The nanobody covers a largely hydrophobic patch of helices and loops on a bacterial metal-dependent hydrolase. All structures and binding effects here come from computation rather than measurement.

Target sequence: MIDTNVSLFRWPFRRLIGDDPAELVARLRKKGVKQAWAASFEGLFCRDVAGVNARLAAACREHGRNFLVPFGCVNPKLPGWQEDLRRCHEIHHMPGIRLHPNYHGYTLADPAFAELVRMAAGRGMLVQIALSMEDPRTQFPLMQVPPVDPTPLADLLPQFPKLRLVLLNAGYWGGAVTPHIRNIREAGNAWFDIAMNERVGGLARLIDETSSARVVFGSHYPFFYFESALLKVRGAGIPHDQELAITEGNARALLNDHA

Starting nanobody: QVQLVETGGGLVQAGGSLRLSCAASGRTISNYAVAWFRQAPGTEREFVALIFWRGIAAYADSVKGRFVISRDNDKNMAYLQMNSLKSEDTAIYYCGAVEDVNLDYLYSVEGYDYWGQGTQVTVSS

Here is the predicted structure of the unmutated complex.
């Protein structure tokens, strides 16, 4: 099983169970995870992006030993972000980046985002976009970070036919989920994780709107219990070959395109 | 070099409100995280609230829902609106600032490079 959506280090607004990298690795291995795609919570809040990526890469080597795959931070609103992208690729050998537009103060219509996507695509890197981090219904009221609006992606993706884009935490993005997902899937090479998809029958609907080949497993651990994501797949009543594709095969195929 | 000066402290009855101000000079703090800490007699300085440069805020559990941190980068200021004050809120309040945030030290004095001299808040029953 490959988990495409985990985060390392401290969430600043509350202590998360399993936020220690060694504990995270031990818990995921016990549940049958063989690989986890990890980003750093520090990337949402820290201006020293080079330091963030260095600590992420070091933690993946130290605690994961070929288990944690680092997805680096790039904030295109900060000066020097092009160098941060280069270091992710050329220094840290990361297969991709994970973006947090709502925490970094930009929309997917921003020219800076398009330029970042162009450069990442030119490097053959995967691009993940976390559409949200917390459930708005349980988010602390004085920290209001609205979900990312994915609507601009339908116009953007045709410009980058070789880009591999993964939307994380799609269950809480603004507007009707179904029209955005289908339009984005039809516009280009987009994949969707299952994290924060909490509606009854939500996984089966996601498969119907996209295909089993465009869905990947993602737990959003340590924000959510890993077991909650596993139960979505095993409780969905989907064919076993689709379960294997969603839990491992699709993510493995994404990484085997030389990033 | 950044200098910080707190104002707005004073005596208030329980249930009342105060607004503290943190004025920065020397450099703009628009790229800085700003925090309020407090220290009651015989205790260590404890975290109250912080605000990141993008305006995202965090609060100690003891003040959530009663205190609101804010900033005005044009005026080089940060503020702490304290509502529904309790006698337990009596302390010296300090403004701290840091440009390069370390999330491991966010709730401790070691996380901040610049400090003001403090302003006294006294809440009477």
């Amino acid at each position: 099983m490959i988990d495409t959506n985990v985060s390392l280090f401290r969430w600043p607004f509350r202590r998360l169970i399993g936020d220690d990298p060694a504990e995270l690795v031990a818990r995921l291995r016990k549940k049958g995870v063989k690989q986890a795609w990890a980003a750093s919570f520090e990337g949402l809040f820290c201006r020293d992006v080079a330091g963030v990526n260095a600590r992420l890469a070091a933690a993946c080597r130290e605690h994961g030993r070929n288990f944690l795959v680092p997805f680096g931070c790039v904030n295109p609103k900060l000066p020097g972000w092009q160098e941060d992208l280069r270091r992710c690729h050329e220094i840290h050998h990361m297969p991709g980046i994970r973006l947090h537009p709502n925490y970094h103060g930009y929309t997917l219509a921003d020219p800076a985002f398009a330029e970042l996507v162009r450069m990442a695509a030119g490097r053959g890197m995967l691009v993940q976009i976390a559409l949200s981090m917390e459930d708005p219904r349980t988010q602390f009221p004085l920290m209001q970070v609205p979900p990312v609006d994915p609507t601009p992606l339908a116009d953007l993706l045709p410009q980058f036919p070789k880009l591999r884009l993964v939307l994380l935490n799609a269950g809480y993005w603004g507007g009707a989920v179904t029209p955005h997902i289908r339009n984005i899937r039809e516009a280009g090479n987009a994949w969707f994780d299952i994290a924060m998809n909490e509606r009854v029958g939500g996984l089966a609907r996601l498969i119907d709107e996209t295909s089993s080949a465009r869905v990947v497993f993602g737990s959003h651990y340590p924000f959510f219990y890993f077991e909650s994501a596993l139960l979505k797949v095993r409780g969905a009543g989907i064919p076993h070959d689709q379960e294997l594709a969603i839990t491992e095969g699709n993510a493995r195929a994404l990484l085997n395109d030389h990033a | 070099q950044v200098q910080l000066v707190e104002t707005g402290g004073g005596l208030v009855q329980a249930g009342g409100s105060l607004r503290l101000s943190c004025a920065a000079s020397g450099r703009t703090i628009s790229n800085y995280a700003v925090a309020w800490f407090r220290q009651a007699p015989g205790t260590e300085r404890e975290f109250v609230a912080l605000i990141f440069w993008r305006g995202i805020a965090a609060y100690a559990d003891s003040v959530k829902g009663r205190f609101v941190i804010s900033r005005d980068n044009d005026k080089n200021m940060a503020y702490l609106q304290m509502n529904s004050l309790k006698s337990e809120d009596t302390a010296i309040y300090y403004c701290g600032a840091v440009e390069d945030v370390n999330l491991d030290y966010l709730y401790s004095v070691e996380g901040y490079d610049y400090w003001g001299q403090g302003t006294q808040v006294t809440v009477s029953s």

Numbering is sequential along each chain, not an antibody scheme. Initially the binder's CDR2 lies against target residues including F13, F45 and M143, its CDR3 meets P12 and E42, and its CDR1 touches R47.

## Trial 1

What does D104->Y do in CDR3? Predicted binding is far weaker. The aspartate only grazes target R10, and the tyrosine variant has no reliable pose, so contacts cannot explain the loss.

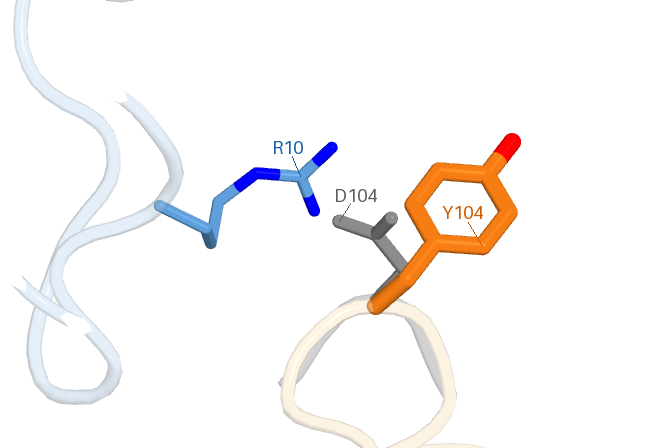
D104->Y near target R10, overlaid on the earlier pose, with the old side chain gray, the new one orange and target residues blue. The close-ups each come from a single predicted structure, whose polar contacts are dashed; some don't hold up in repeat predictions, and the text doesn't count them.

## Trial 2

How does A57->I/D104->Y fare, adding a CDR2 substitution? It scores far below the starting design. Binder A57 lightly touches target F13, L142 and M143, but the variant cannot be placed confidently. Since D104->Y does the same alone, this says little about isoleucine.

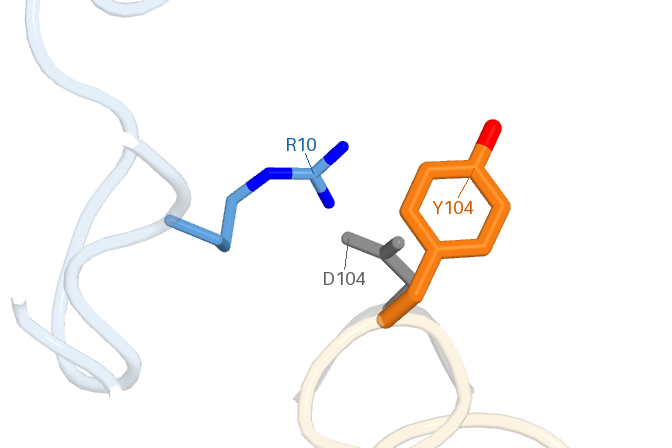
D104->Y near target R10, overlaid on the earlier pose.

## Trial 3

What about R54->Q/D104->Y, in CDR2 and CDR3? Predicted binding is far stronger, and both substitutions are carried forward. Binder R54 rested against target H104, whereas Q54 hydrogen-bonds to the backbone of target L44 and Y103. The binder's Y104 and L103 now both lie against target R10.

Only glutamine separates this from trial 1, probably because its compact, neutral amide suits those backbone groups. The tyrosine's share is unknown.

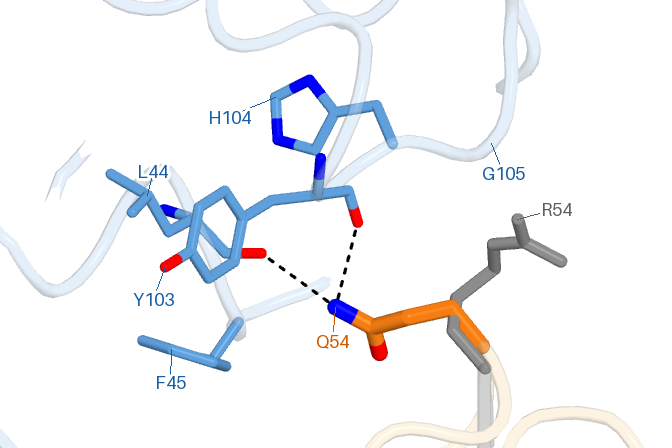
R54->Q with target L44, F45, Y103 and H104.

## Trial 4

What follows from L103->F/Y104->D in CDR3? The variant scores far below the best design so far. Binder F103 keeps the leucine's contacts and adds target C46, but D104 only brushes R10, and binder Y107 stops packing against P12. Either a bulkier residue shifting the loop or the lost tyrosine could be responsible.

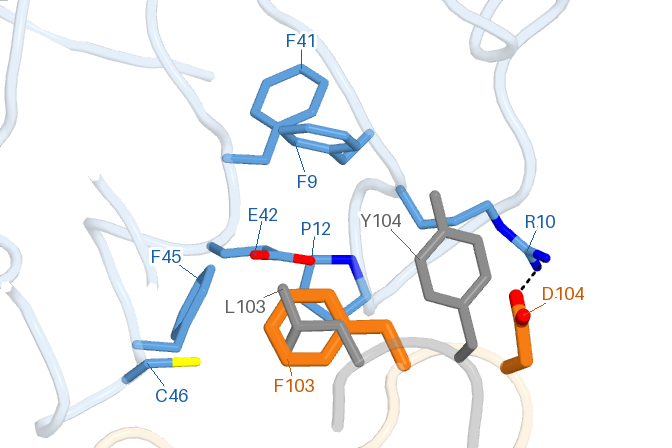
L103->F/Y104->D with target R10, P12, E42, F45 and C46.

## Trial 5

How does A57->I/Y59->F affect CDR2? The design is more likely to bind, by the model, and both substitutions stay. Binder I57 nestles against target L142 and M143, where alanine made little contact. F59 keeps the tyrosine's contact with M143 and adds F140. Extra nonpolar surface and one hydroxyl fewer plausibly suit this oily patch, though their effects cannot be separated.

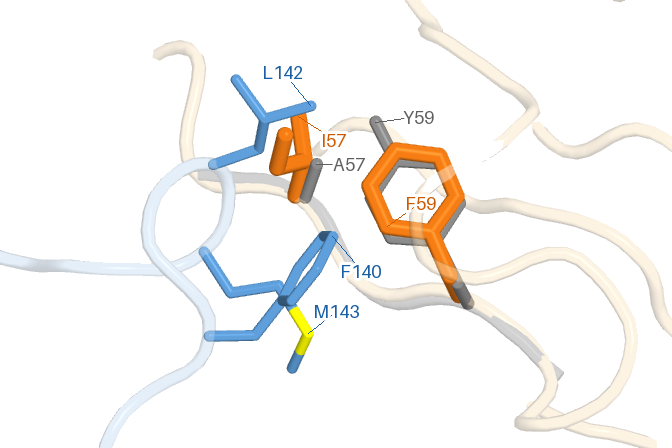
A57->I/Y59->F with target F140, L142 and M143.

## Trial 6

What happens with the isomer swap I57->L? Predicted binding is stronger, and leucine is kept. Yet it only skims target F13, L142 and M143, where isoleucine pressed against the latter two. These contacts do not explain the gain.

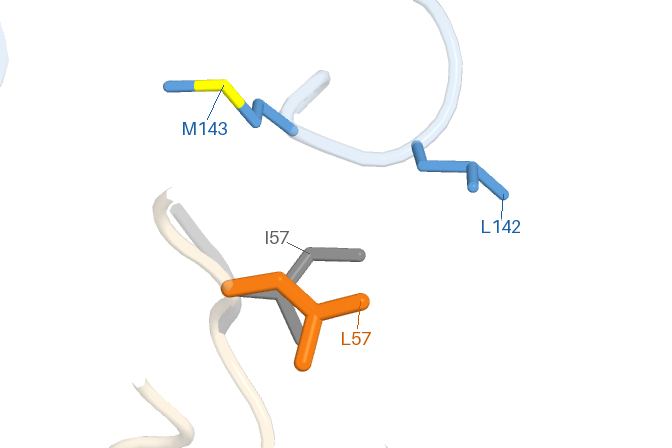
I57->L with target L142 and M143.

## Trial 7

What does L57->W do at the same position? It scores below the best design so far. The tryptophan lies against target Q144 and hydrogen-bonds to it through its own backbone. However, binder F59 loses F140, L142 and M143, and binder D100 sits near the like-charged target D48. The large ring seems to gain its contact at a neighbour's expense.

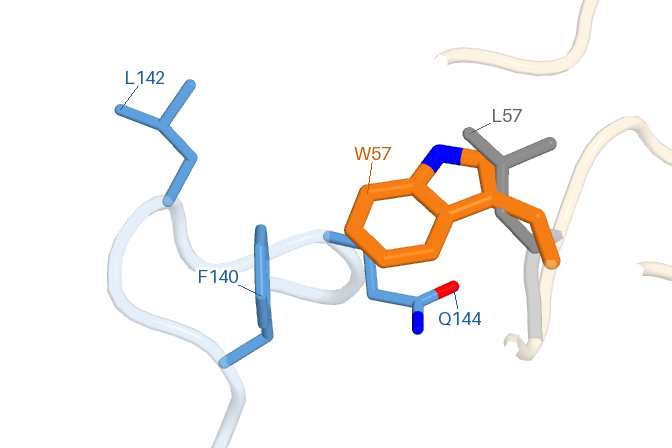
L57->W with target F140, L142 and Q144.

## Trial 8

How does the CDR2 pair F52->Y/F59->I fare? Predicted binding is much weaker. Binder F52 sat against target P12, F13 and F45, and F59 against F140, L142 and M143. Both hydrophobic contacts are altered together and no dependable pose emerges, so neither substitution can be singled out.

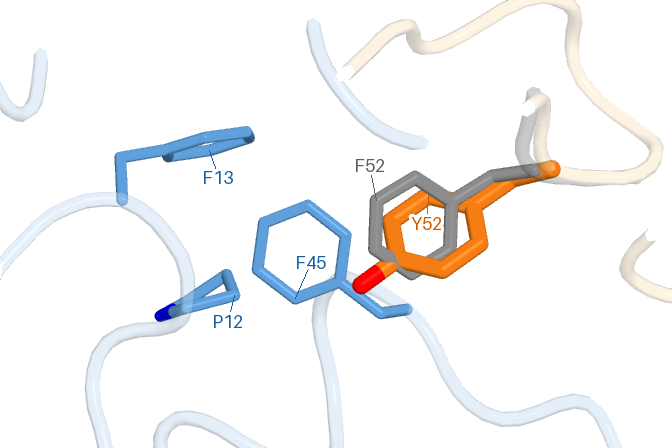
F52->Y with target P12, F13 and F45, overlaid on the earlier pose.

## Trial 9

What about F52->P alone? By the model, it is far less likely to bind, and its placement is uncertain. Proline removes the aromatic ring that met target P12, F13 and F45 and also constrains the backbone. Either could matter.

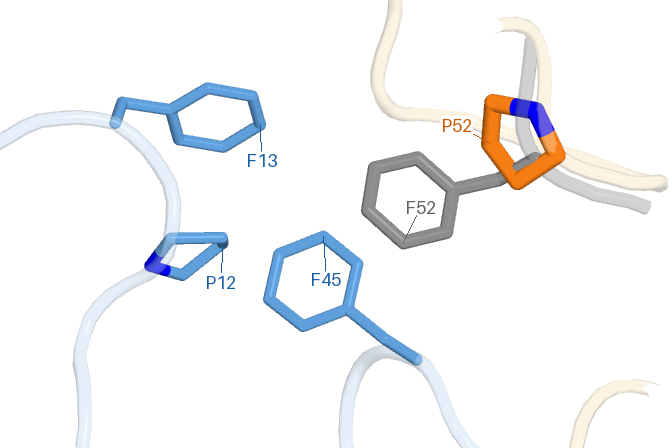
F52->P with target P12, F13 and F45, overlaid on the earlier pose.

## Trial 10

What comes of F59->M/Y104->E, in CDR2 and CDR3? The pair scores below the best design so far. Methionine keeps the phenylalanine's contacts with target F140, L142 and M143. Glutamate hardly reaches R10, despite its opposite charge, where tyrosine lay against both F9 and R10. That lost packing is a plausible cause, but methionine may also contribute.

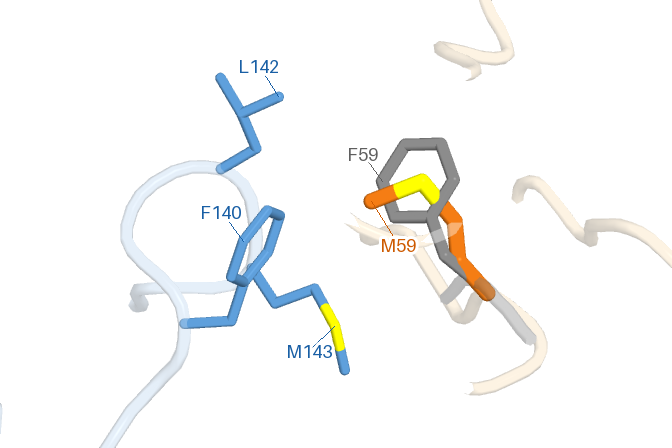
F59->M with target F140, L142 and M143.

## Trial 11

How does L57->F/F59->S affect CDR2? Predicted binding is weaker. Binder F57 rests against target Q144, as tryptophan did, while the small, polar S59 makes no lasting contact. Both aromatic variants at 57 thus lose the packing of position 59, so the ring's own cost is unclear here.

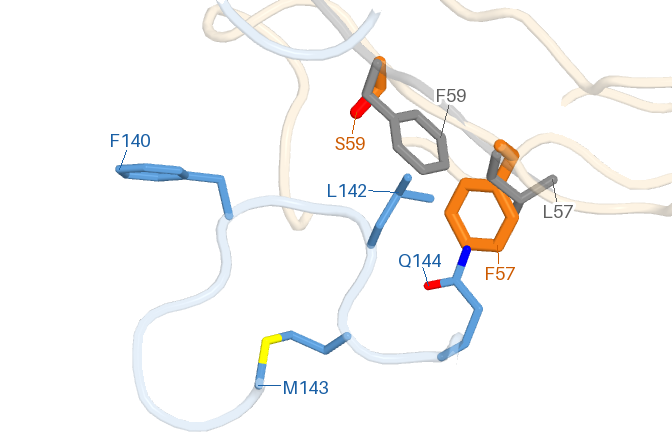
L57->F/F59->S with target F140, L142, M143 and Q144.

## Trial 12

What does N31->D do in CDR1? Predicted binding is about the same, and the substitution is not kept. The asparagine's contact with target R47 becomes a salt bridge. Binder D100 gains contacts with C46 and R47, including a hydrogen bond to R47's backbone, while binder V101 loses C46. That loss, or the cost of drawing charges out of water, may offset the gains.

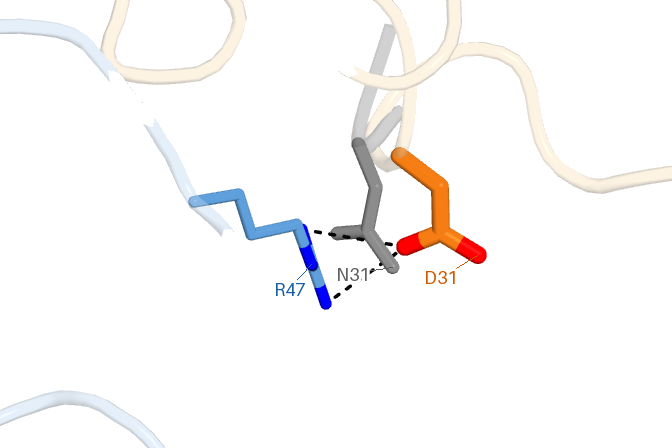
N31->D with target R47.

## Trial 13

What is the effect of Q54->N/F59->L in CDR2? It scores far below the best design so far. The shorter asparagine keeps the hydrogen bond to target Y103's backbone but misses L44. Leucine only grazes F140 and M143, which phenylalanine covered along with L142. Binder L57 settles against M143, while V101 loses C46. Both replacements appear to lack reach, though neither is tested alone.

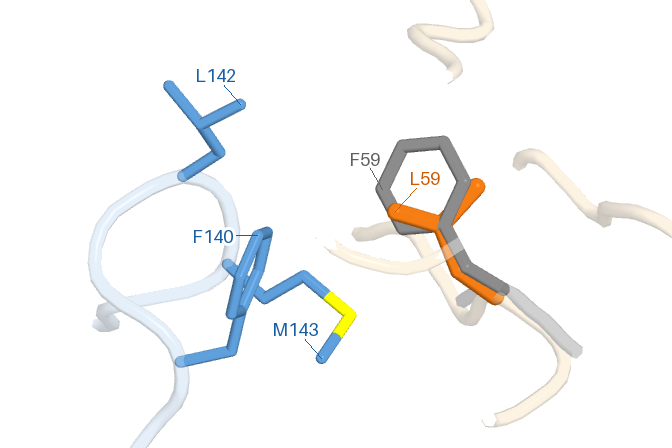
F59->L with target F140, L142 and M143.

## Trial 14

How does F52->I/Y107->K fare, in CDR2 and CDR3? Predicted binding is far weaker. Both original rings lay against target P12, and binder Y107 also hydrogen-bonded to its backbone. The variant has no trustworthy pose. Stripping two aromatics from around this proline may be the cause, but their shares are unknown.

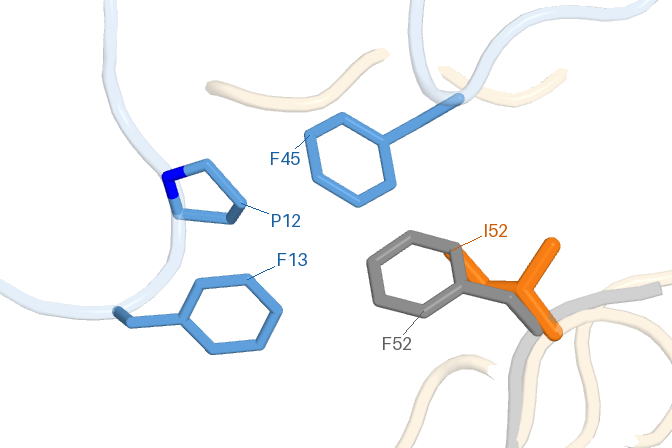
F52->I with target P12, F13 and F45, overlaid on the earlier pose.

## Trial 15

What about F52->Y/V101->M, in the same two loops? The model rates it much less likely to bind and cannot place it reliably. Binder F52 and V101 both touched target F45, with V101 also meeting C46. An added hydroxyl or a longer side chain could crowd this spot. Tyrosine at 52 again has a partner substitution, so its own effect remains open.

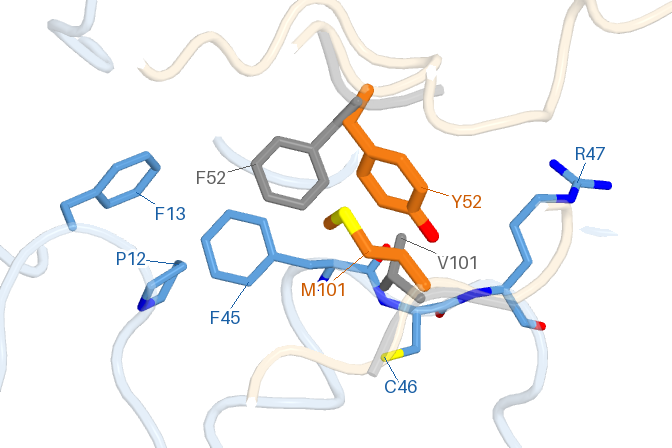
F52->Y/V101->M with target P12, F13, F45 and C46, overlaid on the earlier pose.

## Trial 16

What does L106->F do in CDR3? It scores far below the best design so far, with no convincing pose. The leucine only brushes target P12, so lost contact hardly explains this. A ring may disturb the loop's shape.

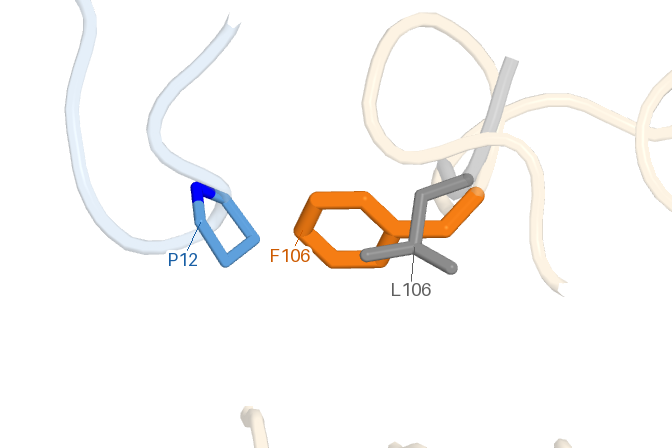
L106->F near target P12, overlaid on the earlier pose.

## Trial 17

And how does L106->Y fare? Predicted binding is again far weaker, and the pose again uncertain. Two similar results suggest that this position tolerates aromatic bulk poorly, despite the leucine's slight contact with target P12.

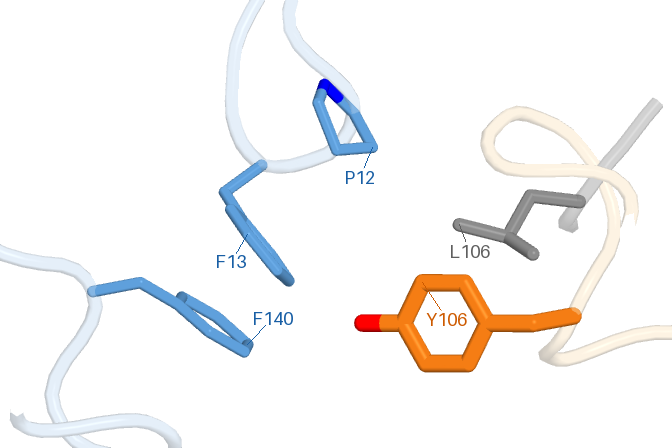
L106->Y with target P12, F13 and F140.

## The best design

The best design comes from trial 6 and carries R54->Q/A57->L/Y59->F/D104->Y. It scores far above the start, and its interface is predicted with confidence.

Final nanobody: QVQLVETGGGLVQAGGSLRLSCAASGRTISNYAVAWFRQAPGTEREFVALIFWQGILAFADSVKGRFVISRDNDKNMAYLQMNSLKSEDTAIYYCGAVEDVNLYYLYSVEGYDYWGQGTQVTVSS

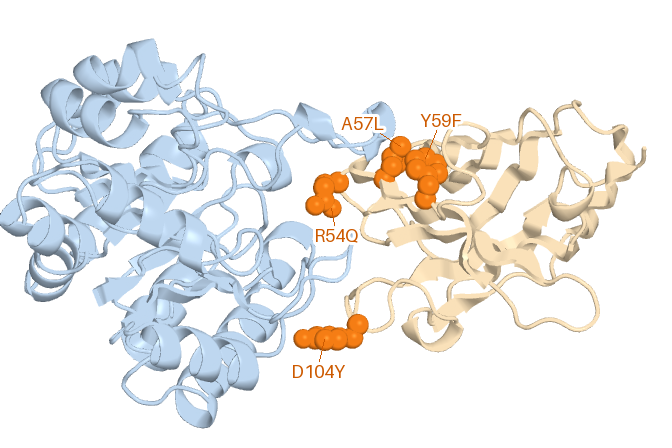
The final complex, with the target pale blue, the binder pale orange and side chains that differ from the start as orange spheres.

## What this target wants

The predictions favor a hydrophobic centre supported by hydrogen bonds to the target's backbone. Binder F52, I56, V101 and L103 surround target F45, while W53 bonds to its backbone and Y107 to that of P12. At binder position 54, glutamine is favored, with an amide that reaches target L44 and Y103.

Phenylalanine at binder 59 covers target F140, L142 and M143, and leucine is the preferred neighbour at 57. Tyrosine at binder 104 lies against target F9 and R10, but is favorable only in designs that also carry Q54.

The predictions argue against proline at binder 52, tryptophan at 57, and phenylalanine or tyrosine at 106. Other replacements of F52, F59 or Y107 also fare poorly, although always alongside a second substitution. A salt bridge to target R47 brings no predicted advantage.